The target was a Group II intron maturase-specific domain-containing protein from Pseudomonadota, possibly a single domain of the full protein. Its binding site was mostly helical, with aromatic and aliphatic side chains lying among many lysines and arginines.

Target sequence: MRVVTTIPRDKARNFAASLTAKLSGNYSESKIDMVESINRKLKGWAAFYQFVDYKAKVFSYIDGVVFWKLAHWLGHKYRSRLKPLMRHWFKAPASGQSKTWVLYGKTNLGLFSGAILYRLVGHGKKRFRWRLPEGNPYLRTDGHNGNPPF

The starting design, a 94-residue minibinder: GDDEGDLSRKELKKILRIYREYKPKIEEGVESGMTKDEVIEFVVDAAEDDEEASDTLVYMLYLGLQMGDDEDDNAEPFLRALDRMADAYEWILQ

The two are predicted to dock like this:
Amino acid sequence: MRVVTTIPRDKARNFAASLTAKLSGNYSESKIDMVESINRKLKGWAAFYQFVDYKAKVFSYIDGVVFWKLAHWLGHKYRSRLKPLMRHWFKAPASGQSKTWVLYGKTNLGLFSGAILYRLVGHGKKRFRWRLPEGNPYLRTDGHNGNPPF
Amino acid sequence: GDDEGDLSRKELKKILRIYREYKPKIEEGVESGMTKDEVIEFVVDAAEDDEEASDTLVYMLYLGLQMGDDEDDNAEPFLRALDRMADAYEWILQ
């Protein structure tokens, strides 16, 4: 038996608030670690609700809140207006994908790294899709079975 | 709105009000054959004397770029992405 459920508005608002609570301060925290923390929550929530009907509006709402709050957080952190920030870090992660925050810099531990803000809605676009990261040759880690045969 | 510092009901209503106010200008750019980037510049320039609207428009217009997955310069899918965001915000406010 399969239960068809929808996501209540209150759950969406509570999740959005919980997800972005740290973005109302913590300006000394690395943007890389901040985005990775947000990404972990987004991915877990998306996996839990991936089969829910009528999720597009909820996903659009949450993506919008995250976009807005992260933009303001970066603006405060770097004392910058939105447009210069967008020129610097708002781009497509790969050809054929919608633009998002693609950040690079130091982690809290001082290591240079990158982070791509996950989008709840962008994954479902049909015209172009990367395969899952394990199958994408540009995202493989060293020694993984997805390495080219050479 | 609430000091949790996010998209309060007041902020959502402001975003929708400003979107509706400037939507005819966005449509004018699209109908003129402008690319997505040209529409953004066109609308932001039209709002430069409207201090309350200009920052909100920048956020909404760039969010429209995030919501669209089409790398095409065509602005019609971009306008549809903006409408989907407005629909989502109206839905959350009901």
């Amino acid at each position: 038996m399969r239960v068809v459920t929808t996501i209540p508005r209150d759950k969406a608002r509570n999740f959005a608030a919980s997800l972005t609570a740290k973005l109302s301060g913590n300006y000394s925290e690395s943007k890389i670690d901040m985005v990775e923390s947000i990404n972990r929550k987004l991915k877990g929530w998306a996996a839990f609700y991936q089969f829910v009907d009528y999720k597009a509006k909820v996903f659009s709402y949450i993506d919008g809140v995250v976009f807005w709050k992260l933009a303001h957080w970066l603006g405060h952190k770097y004392r910058s207006r939105l447009k210069p920030l967008m020129r610097h870090w708002f781009k497509a992660p790969a050809s054929g994908q919608s633009k998002t925050w693609v950040l690079y810099g130091k982690t809290n531990l001082g290591l240079f790294s990158g982070a791509i803000l996950y989008r709840l809605v962008g994954h479902g676009k049909k015209r172009f899709r990367w395969r899952l990261p394990e199958g994408n040759p540009y995202l493989r880690t060293d020694g993984h079975n997805g390495n080219p045969p050479f | 709105g609430d000091d949790e510092g996010d998209l309060s009901r007041k902020e959502l209503k402001k975003i929708l009000r400003i979107y509706r106010e400037y939507k005819p200008k966005i449509e004018e750019g699209v109908e003129s054959g402008m690319t997505k980037d040209e529409v953004i510049e066109f609308v932001v320039d039209a709002a430069e004397d409207d201090e309350e609207a200009s920052d909100t428009l920048v956020y909404m217009l760039y969010l429209g770029l995030q919501m669209g997955d089409d790398e095409d310069d065509n602005a019609e899918p971009f306008l549809r992405a903006l409408d989907r965001m407005a629909d989502a915000y109206e839905w959350i406010l009901q």

All structures and binding effects described here were predicted by computation, and none was measured. Each variant was built on and compared with the current lead, initially the starting design.

## Variant 1: Y89N

Predicted affinity for the Y89N variant stayed about the same. In binder helix 4, Y89 had rested against target Y61, whereas the shorter asparagine found no steady partner. A hydrogen bond from binder Y59 to target H72 also disappeared, suggesting that neither contact was essential. The replacement was not kept.

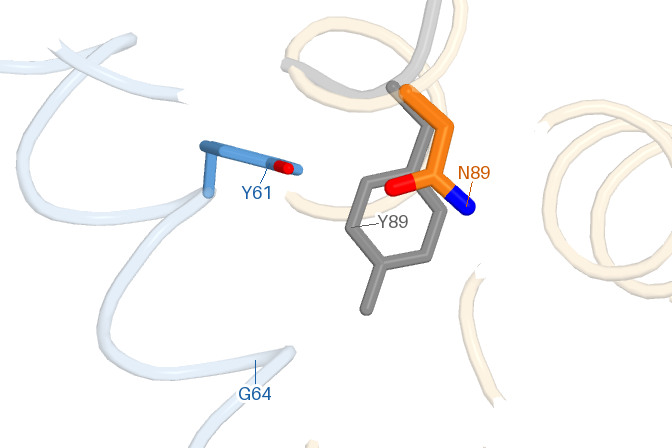
Y89N beside target Y61 and G64, with the old side chain in gray, the new one in orange and target residues in blue. Each close-up shows one of several predicted models, with close polar atoms joined by dashes; the text follows the consensus of the predictions, so the two can differ.

## Variant 2: Q66I+D70P

Against the current lead, Q66I+D70P was predicted to make a poorer binder, and it was dropped. In helix 3, isoleucine preserved most of the glutamine's contacts, including the backbone hydrogen bond to target R119, but lost target T100. The loop proline settled against target G96, Q97 and S98, while binder L65 left target F90. Either a branched side chain or a stiffer loop may have disturbed the fit.

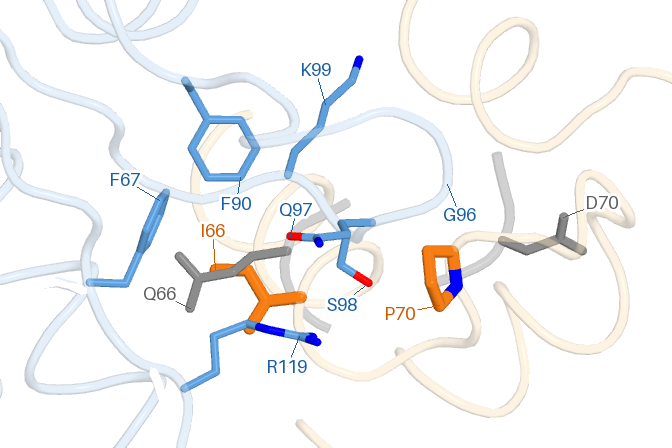
Q66I+D70P with target F67, F90, G96 to K99, and R119.

## Variant 3: G5D+R9K

The G5D+R9K variant was modelled to associate about as readily as the current lead, which stayed in place. Binder loop position 5 went from a backbone hydrogen bond with target K69 to a glancing contact. In helix 1, binder R9 had only grazed target R13, so little was apparently lost when lysine made no lasting contact.

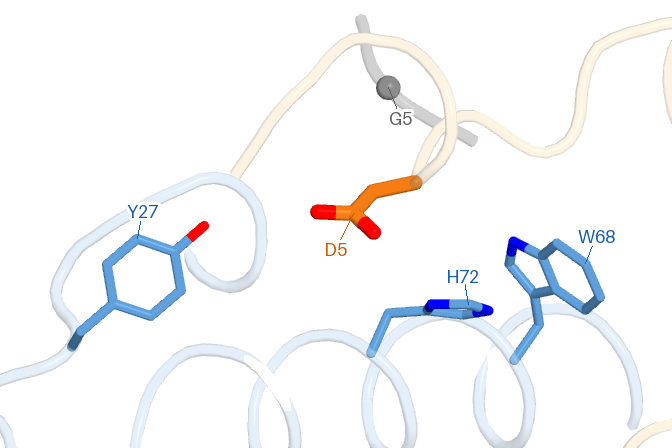
G5D with target Y27, W68 and H72, the old binder overlaid on the new pose.

## Variant 4: S8T+E71L

What S8T+E71L did, basically, was leave predicted binding as it was. Threonine gave up serine's faint touch on target R13. Leucine stayed against target G96 but lost the glutamate's hydrogen bond to that backbone and its contact with target S95. These loop contacts seemed to matter little, and neither replacement was retained.

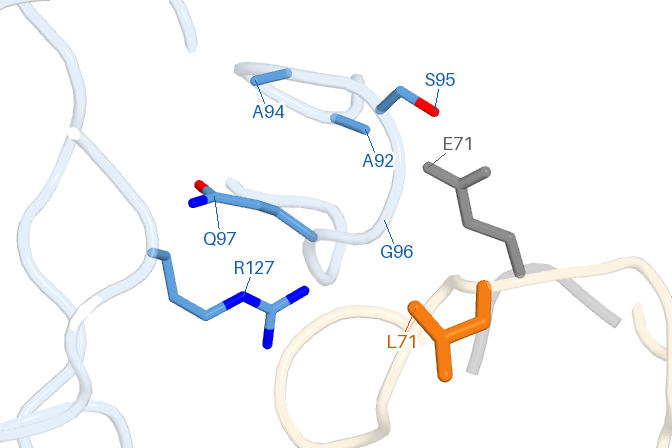
E71L near target A92, A94 to Q97, and R127.

## Variant 5: Y59L

Predicted affinity for the Y59L variant went up, and it became the current lead. In helix 3, tyrosine had lain against target W68, A71, H72 and L82, with a hydrogen bond to H72. Leucine gave up that bond, kept the packing and added target F67. Nearby, binder M60 reached target W68 and binder D55 reached target L82. The smaller, nonpolar side chain probably let the helix sit more snugly on this hydrophobic patch.

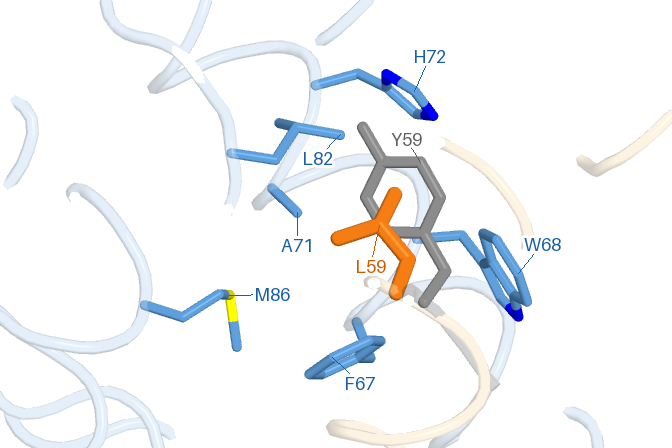
Y59L among target F67, W68, A71, H72, L82 and M86.

## Variant 6: E71S

Against the current lead, E71S was predicted to leave binding essentially unchanged. The loop glutamate had no stable target contact in this background, and serine lay against target G96. As with leucine earlier, touching that loop brought no evident benefit, so E71 stayed.

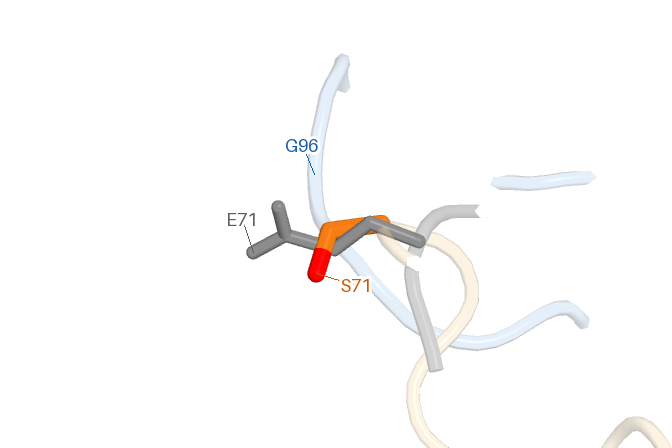
E71S next to target G96.

## Variant 7: D55H+Y62R

The D55H+Y62R variant was predicted to associate far less readily than the current lead and was discarded. In helix 3, D55 had contacted target L82, and Y62 had covered target M86 and F90. The variant could not be placed reliably, so its contacts were unknown. Removing an acid and adding an arginine plausibly suited this basic, partly hydrophobic surface poorly, but the two effects were not separated.

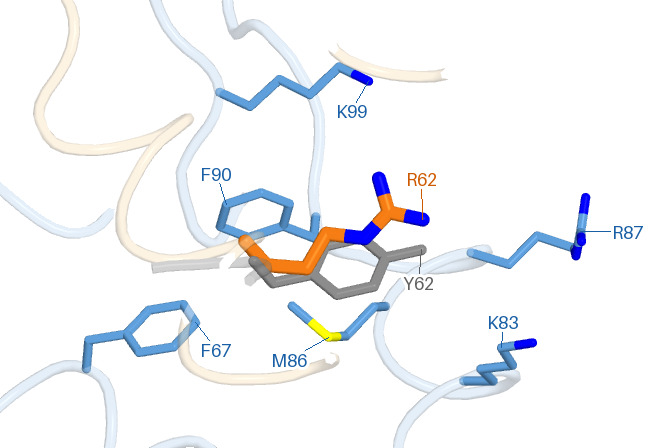
Y62R with target F67, K83, M86, R87, F90 and K99.

## Variant 8: G5D

What G5D did on its own was leave computed binding about where it was, and it was not adopted. The loop glycine had brushed target residues including T20 and K69, while aspartate held no steady contact. Binder D6 lost hydrogen bonds to target Y61 and K69, perhaps offset by new contacts from binder I92 to target R9 and R13.

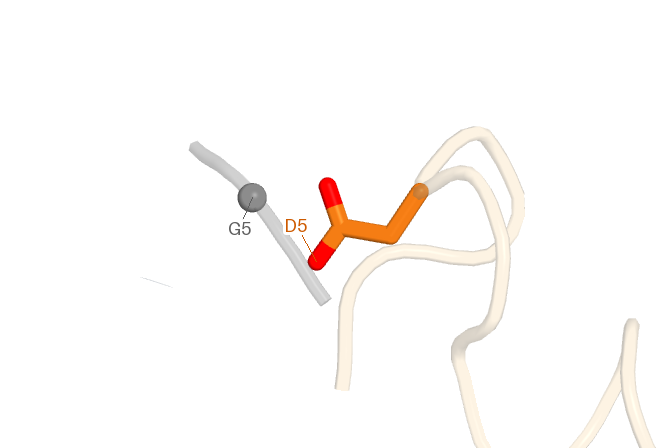
G5D with the old binder overlaid on the new pose and no target residue near enough to draw.

## Variant 9: R9L+Y62T

Predicted affinity for the R9L+Y62T variant fell sharply, and the pair was rejected. Leucine removed a helix 1 positive charge that had sat near target R13, which might have been expected to help. Threonine removed the ring lying on target M86 and F90. That loss seemed the likelier cause, although no trustworthy bound structure emerged to support the inference.

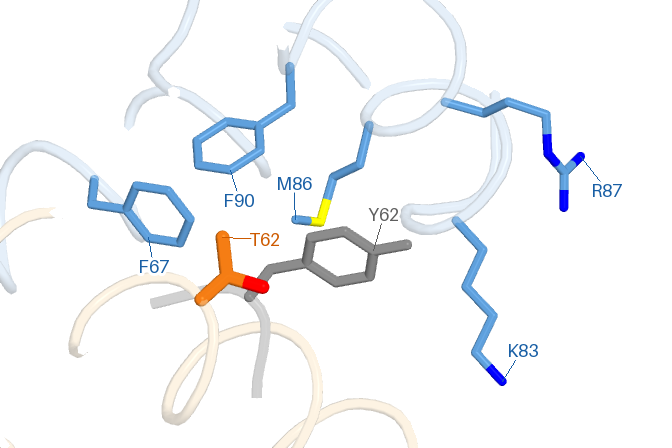
Y62T with target F67, K83, M86, R87 and F90.

## Variant 10: Y62V+Y89L

Against the current lead, Y62V+Y89L was predicted to make a much poorer binder, and both tyrosines stayed. Valine still reached target M86 and F90 and added F67, but binder L59 slipped off target A71 and H72. Leucine at 89 only skimmed target Y61 and lacked the tyrosine's hydrogen bond to target W68. The earlier tolerance of Y89N pointed toward position 62, though that result came from a different background.

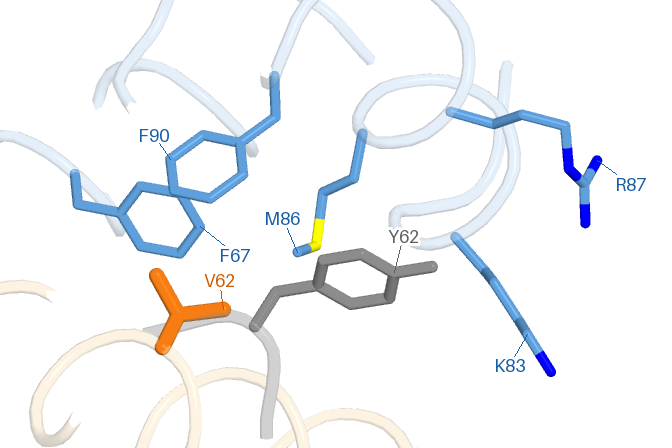
Y62V with target F67, K83, M86, R87 and F90.

## Variant 11: Y62I+L63D

The Y62I+L63D variant was modelled to associate far less readily than the current lead and went no further. Besides removing the ring from target M86 and F90, it put a charge where binder L63 had nestled against target G64, F67 and W68. Burying a carboxylate there would probably be costly, but no dependable pose was obtained, and either helix 3 replacement could have been responsible.

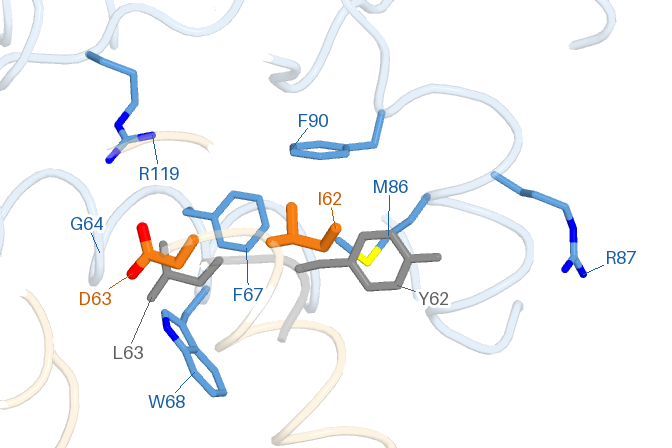
Y62I+L63D with target G64, F67, W68, M86, R87, F90 and R119.

## Variant 12: S8W+M67N

What S8W+M67N did was greatly reduce predicted binding, so it was set aside. Both original residues had made only marginal contact. The loop tryptophan now lay on target V65 and K69, and the helix 3 asparagine hydrogen-bonded to target R119. However, binder D6 lost its hold on target A17, Y61 and K69. The bulky ring may have displaced the loop, though asparagine could also have weakened its helix.

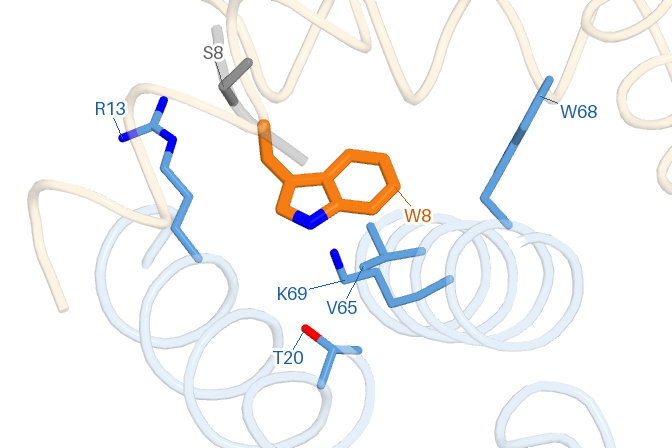
S8W with target R13, T20, V65, W68 and K69.

## Variant 13: Q94K

Predicted affinity for the Q94K variant held roughly level, and glutamine was retained. The binder's last residue hydrogen-bonded to target R9 through the backbone in both cases, which probably explained why the side chain made little difference.

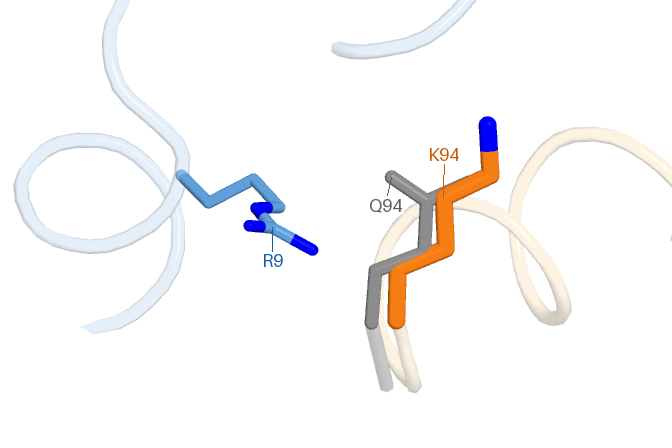
Q94K beside target R9.

## Variant 14: D6G+G68D

Against the current lead, D6G+G68D was predicted to make a far better binder, and both loop replacements were carried forward. Binder D6 had formed a salt bridge with target R13 and hydrogen bonds with target Y61 and K69. Glycine instead made a backbone hydrogen bond to target T20.

Aspartate at 68 lost the glycine's backbone bond to target S98, but neighbouring binder D69 gained a hydrogen bond to S98 and a salt bridge with target R119. Greater backbone freedom at 6 and added negative charge near a basic target loop were both plausible causes, and neither was tested alone.

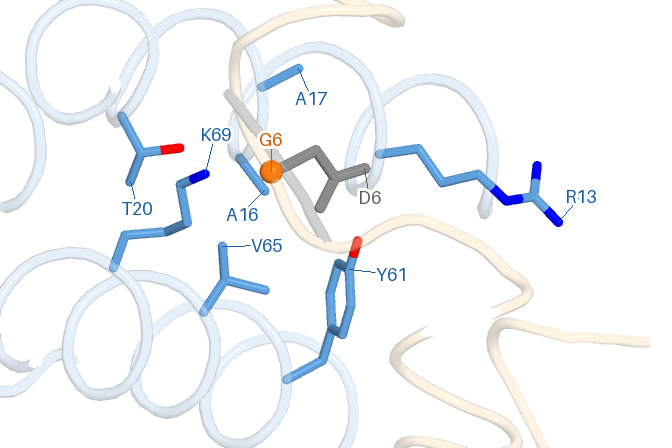
D6G with target R13, A16, A17, T20, Y61, V65 and K69.

## Variant 15: V58W+W91E

The V58W+W91E variant was expected to associate much less readily than the current lead and was not kept. In helix 4, W91 had spanned target R9, K57 and V58, whereas glutamate held only R9, albeit with a salt bridge. Tryptophan at binder position 58 touched target K83 as valine had, but binder E41 lost its salt bridge there, and binder L65 and Q66 left target F90. Lost aromatic packing and crowding around helix 3 may both have contributed.

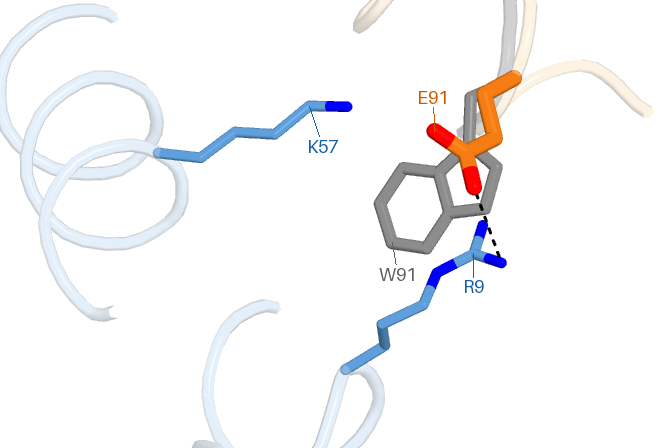
W91E with target R9 and K57, the old binder overlaid on the new pose.

## Variant 16: G6L+E41D

What G6L+E41D did was cut modelled binding steeply, leaving the current lead in place. Leucine touched target A17 but lost the glycine's backbone bond to target T20, and binder E4 lost its own to target S24. In helix 2, aspartate kept the salt bridge to target K83 and added target R87. The disturbed loop was therefore the more likely cause, though it was not isolated.

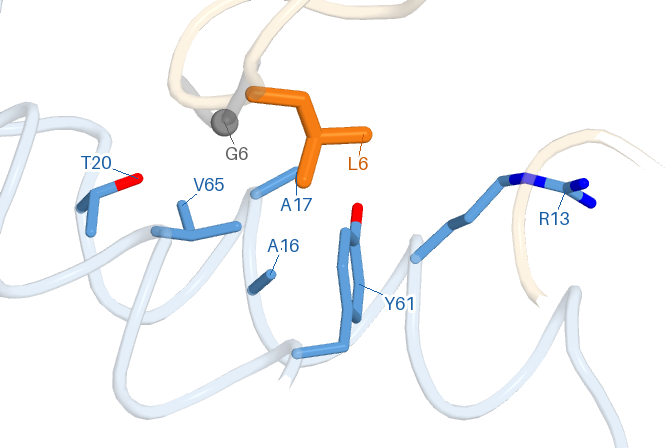
G6L with target R13, A16, A17, T20, Y61 and V65.

## Variant 17: L7Q+A88M

Predicted affinity for the L7Q+A88M variant rose, and both replacements were kept. The loop glutamine lay against target V65 and W68, as leucine had. In helix 4, alanine had touched target K57 and Y61, and methionine met S60 and Y61, while binder Y89 lost its contacts with target Y61 and W68. The longer methionine may have filled that space better, but the contacts did not clearly explain the gain or assign it to either replacement.

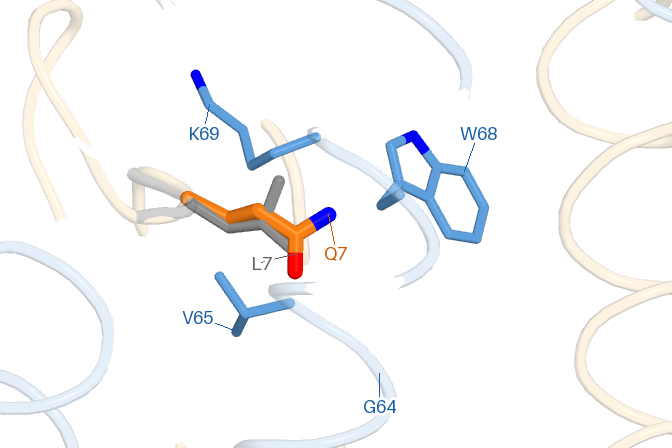
L7Q with target G64, V65, W68 and K69.

## The final design and the target's preferences

The best design overall was Variant 17, which carried D6G+L7Q+Y59L+G68D+A88M. It was predicted to bind far better than the start, with a confidently modelled interface.

Final sequence: GDDEGGQSRKELKKILRIYREYKPKIEEGVESGMTKDEVIEFVVDAAEDDEEASDTLVLMLYLGLQMDDDEDDNAEPFLRALDRMADMYEWILQ

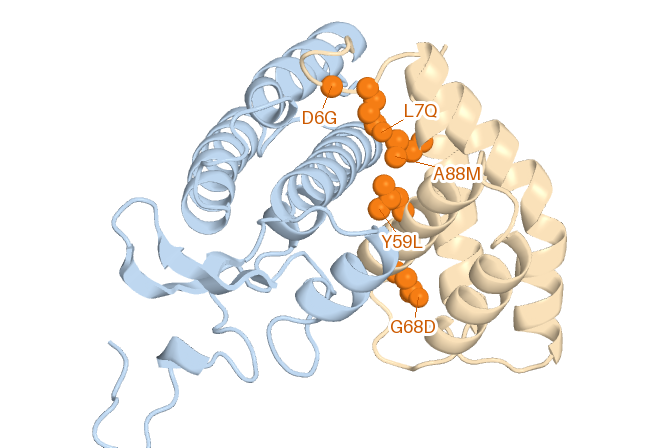
The whole final complex, with the target in pale blue, the binder in pale orange and side chains that differ from the start as orange spheres.

The predictions favored a hydrophobic face on binder helix 3, with L59, Y62 and L63 covering the target patch around F67, W68, L82, M86 and F90. Leucine over tyrosine at 59 was the only gain traced to a single replacement. Every variant lacking Y62 fared far worse, though each carried a second change. On helix 4, the favored design placed the large nonpolar M88, W91 and I92 along the target surface around R9, V58 and Y61.

Around that core, the predictions favored glycine at binder position 6, with its backbone bonded to target T20 and K69, and acidic side chains facing the target's basic rim. In the final model, binder D37 paired with target K99, E41 and D45 with target K83, D55 with target R81, and D69 with target R119. Binder Q7 and D68 were supported only as members of pairs, while positions 5, 71 and 94 tolerated the replacements tried.

The computed results argued against charges at binder positions 62, 63 and 91, smaller side chains at 62, and added bulk at 6, 8 and 58, although each warning rested on paired replacements. New salt bridges or hydrogen bonds did not rescue predicted binding in variants that also lost aromatic packing or the anchoring of the binder's N-terminal loop.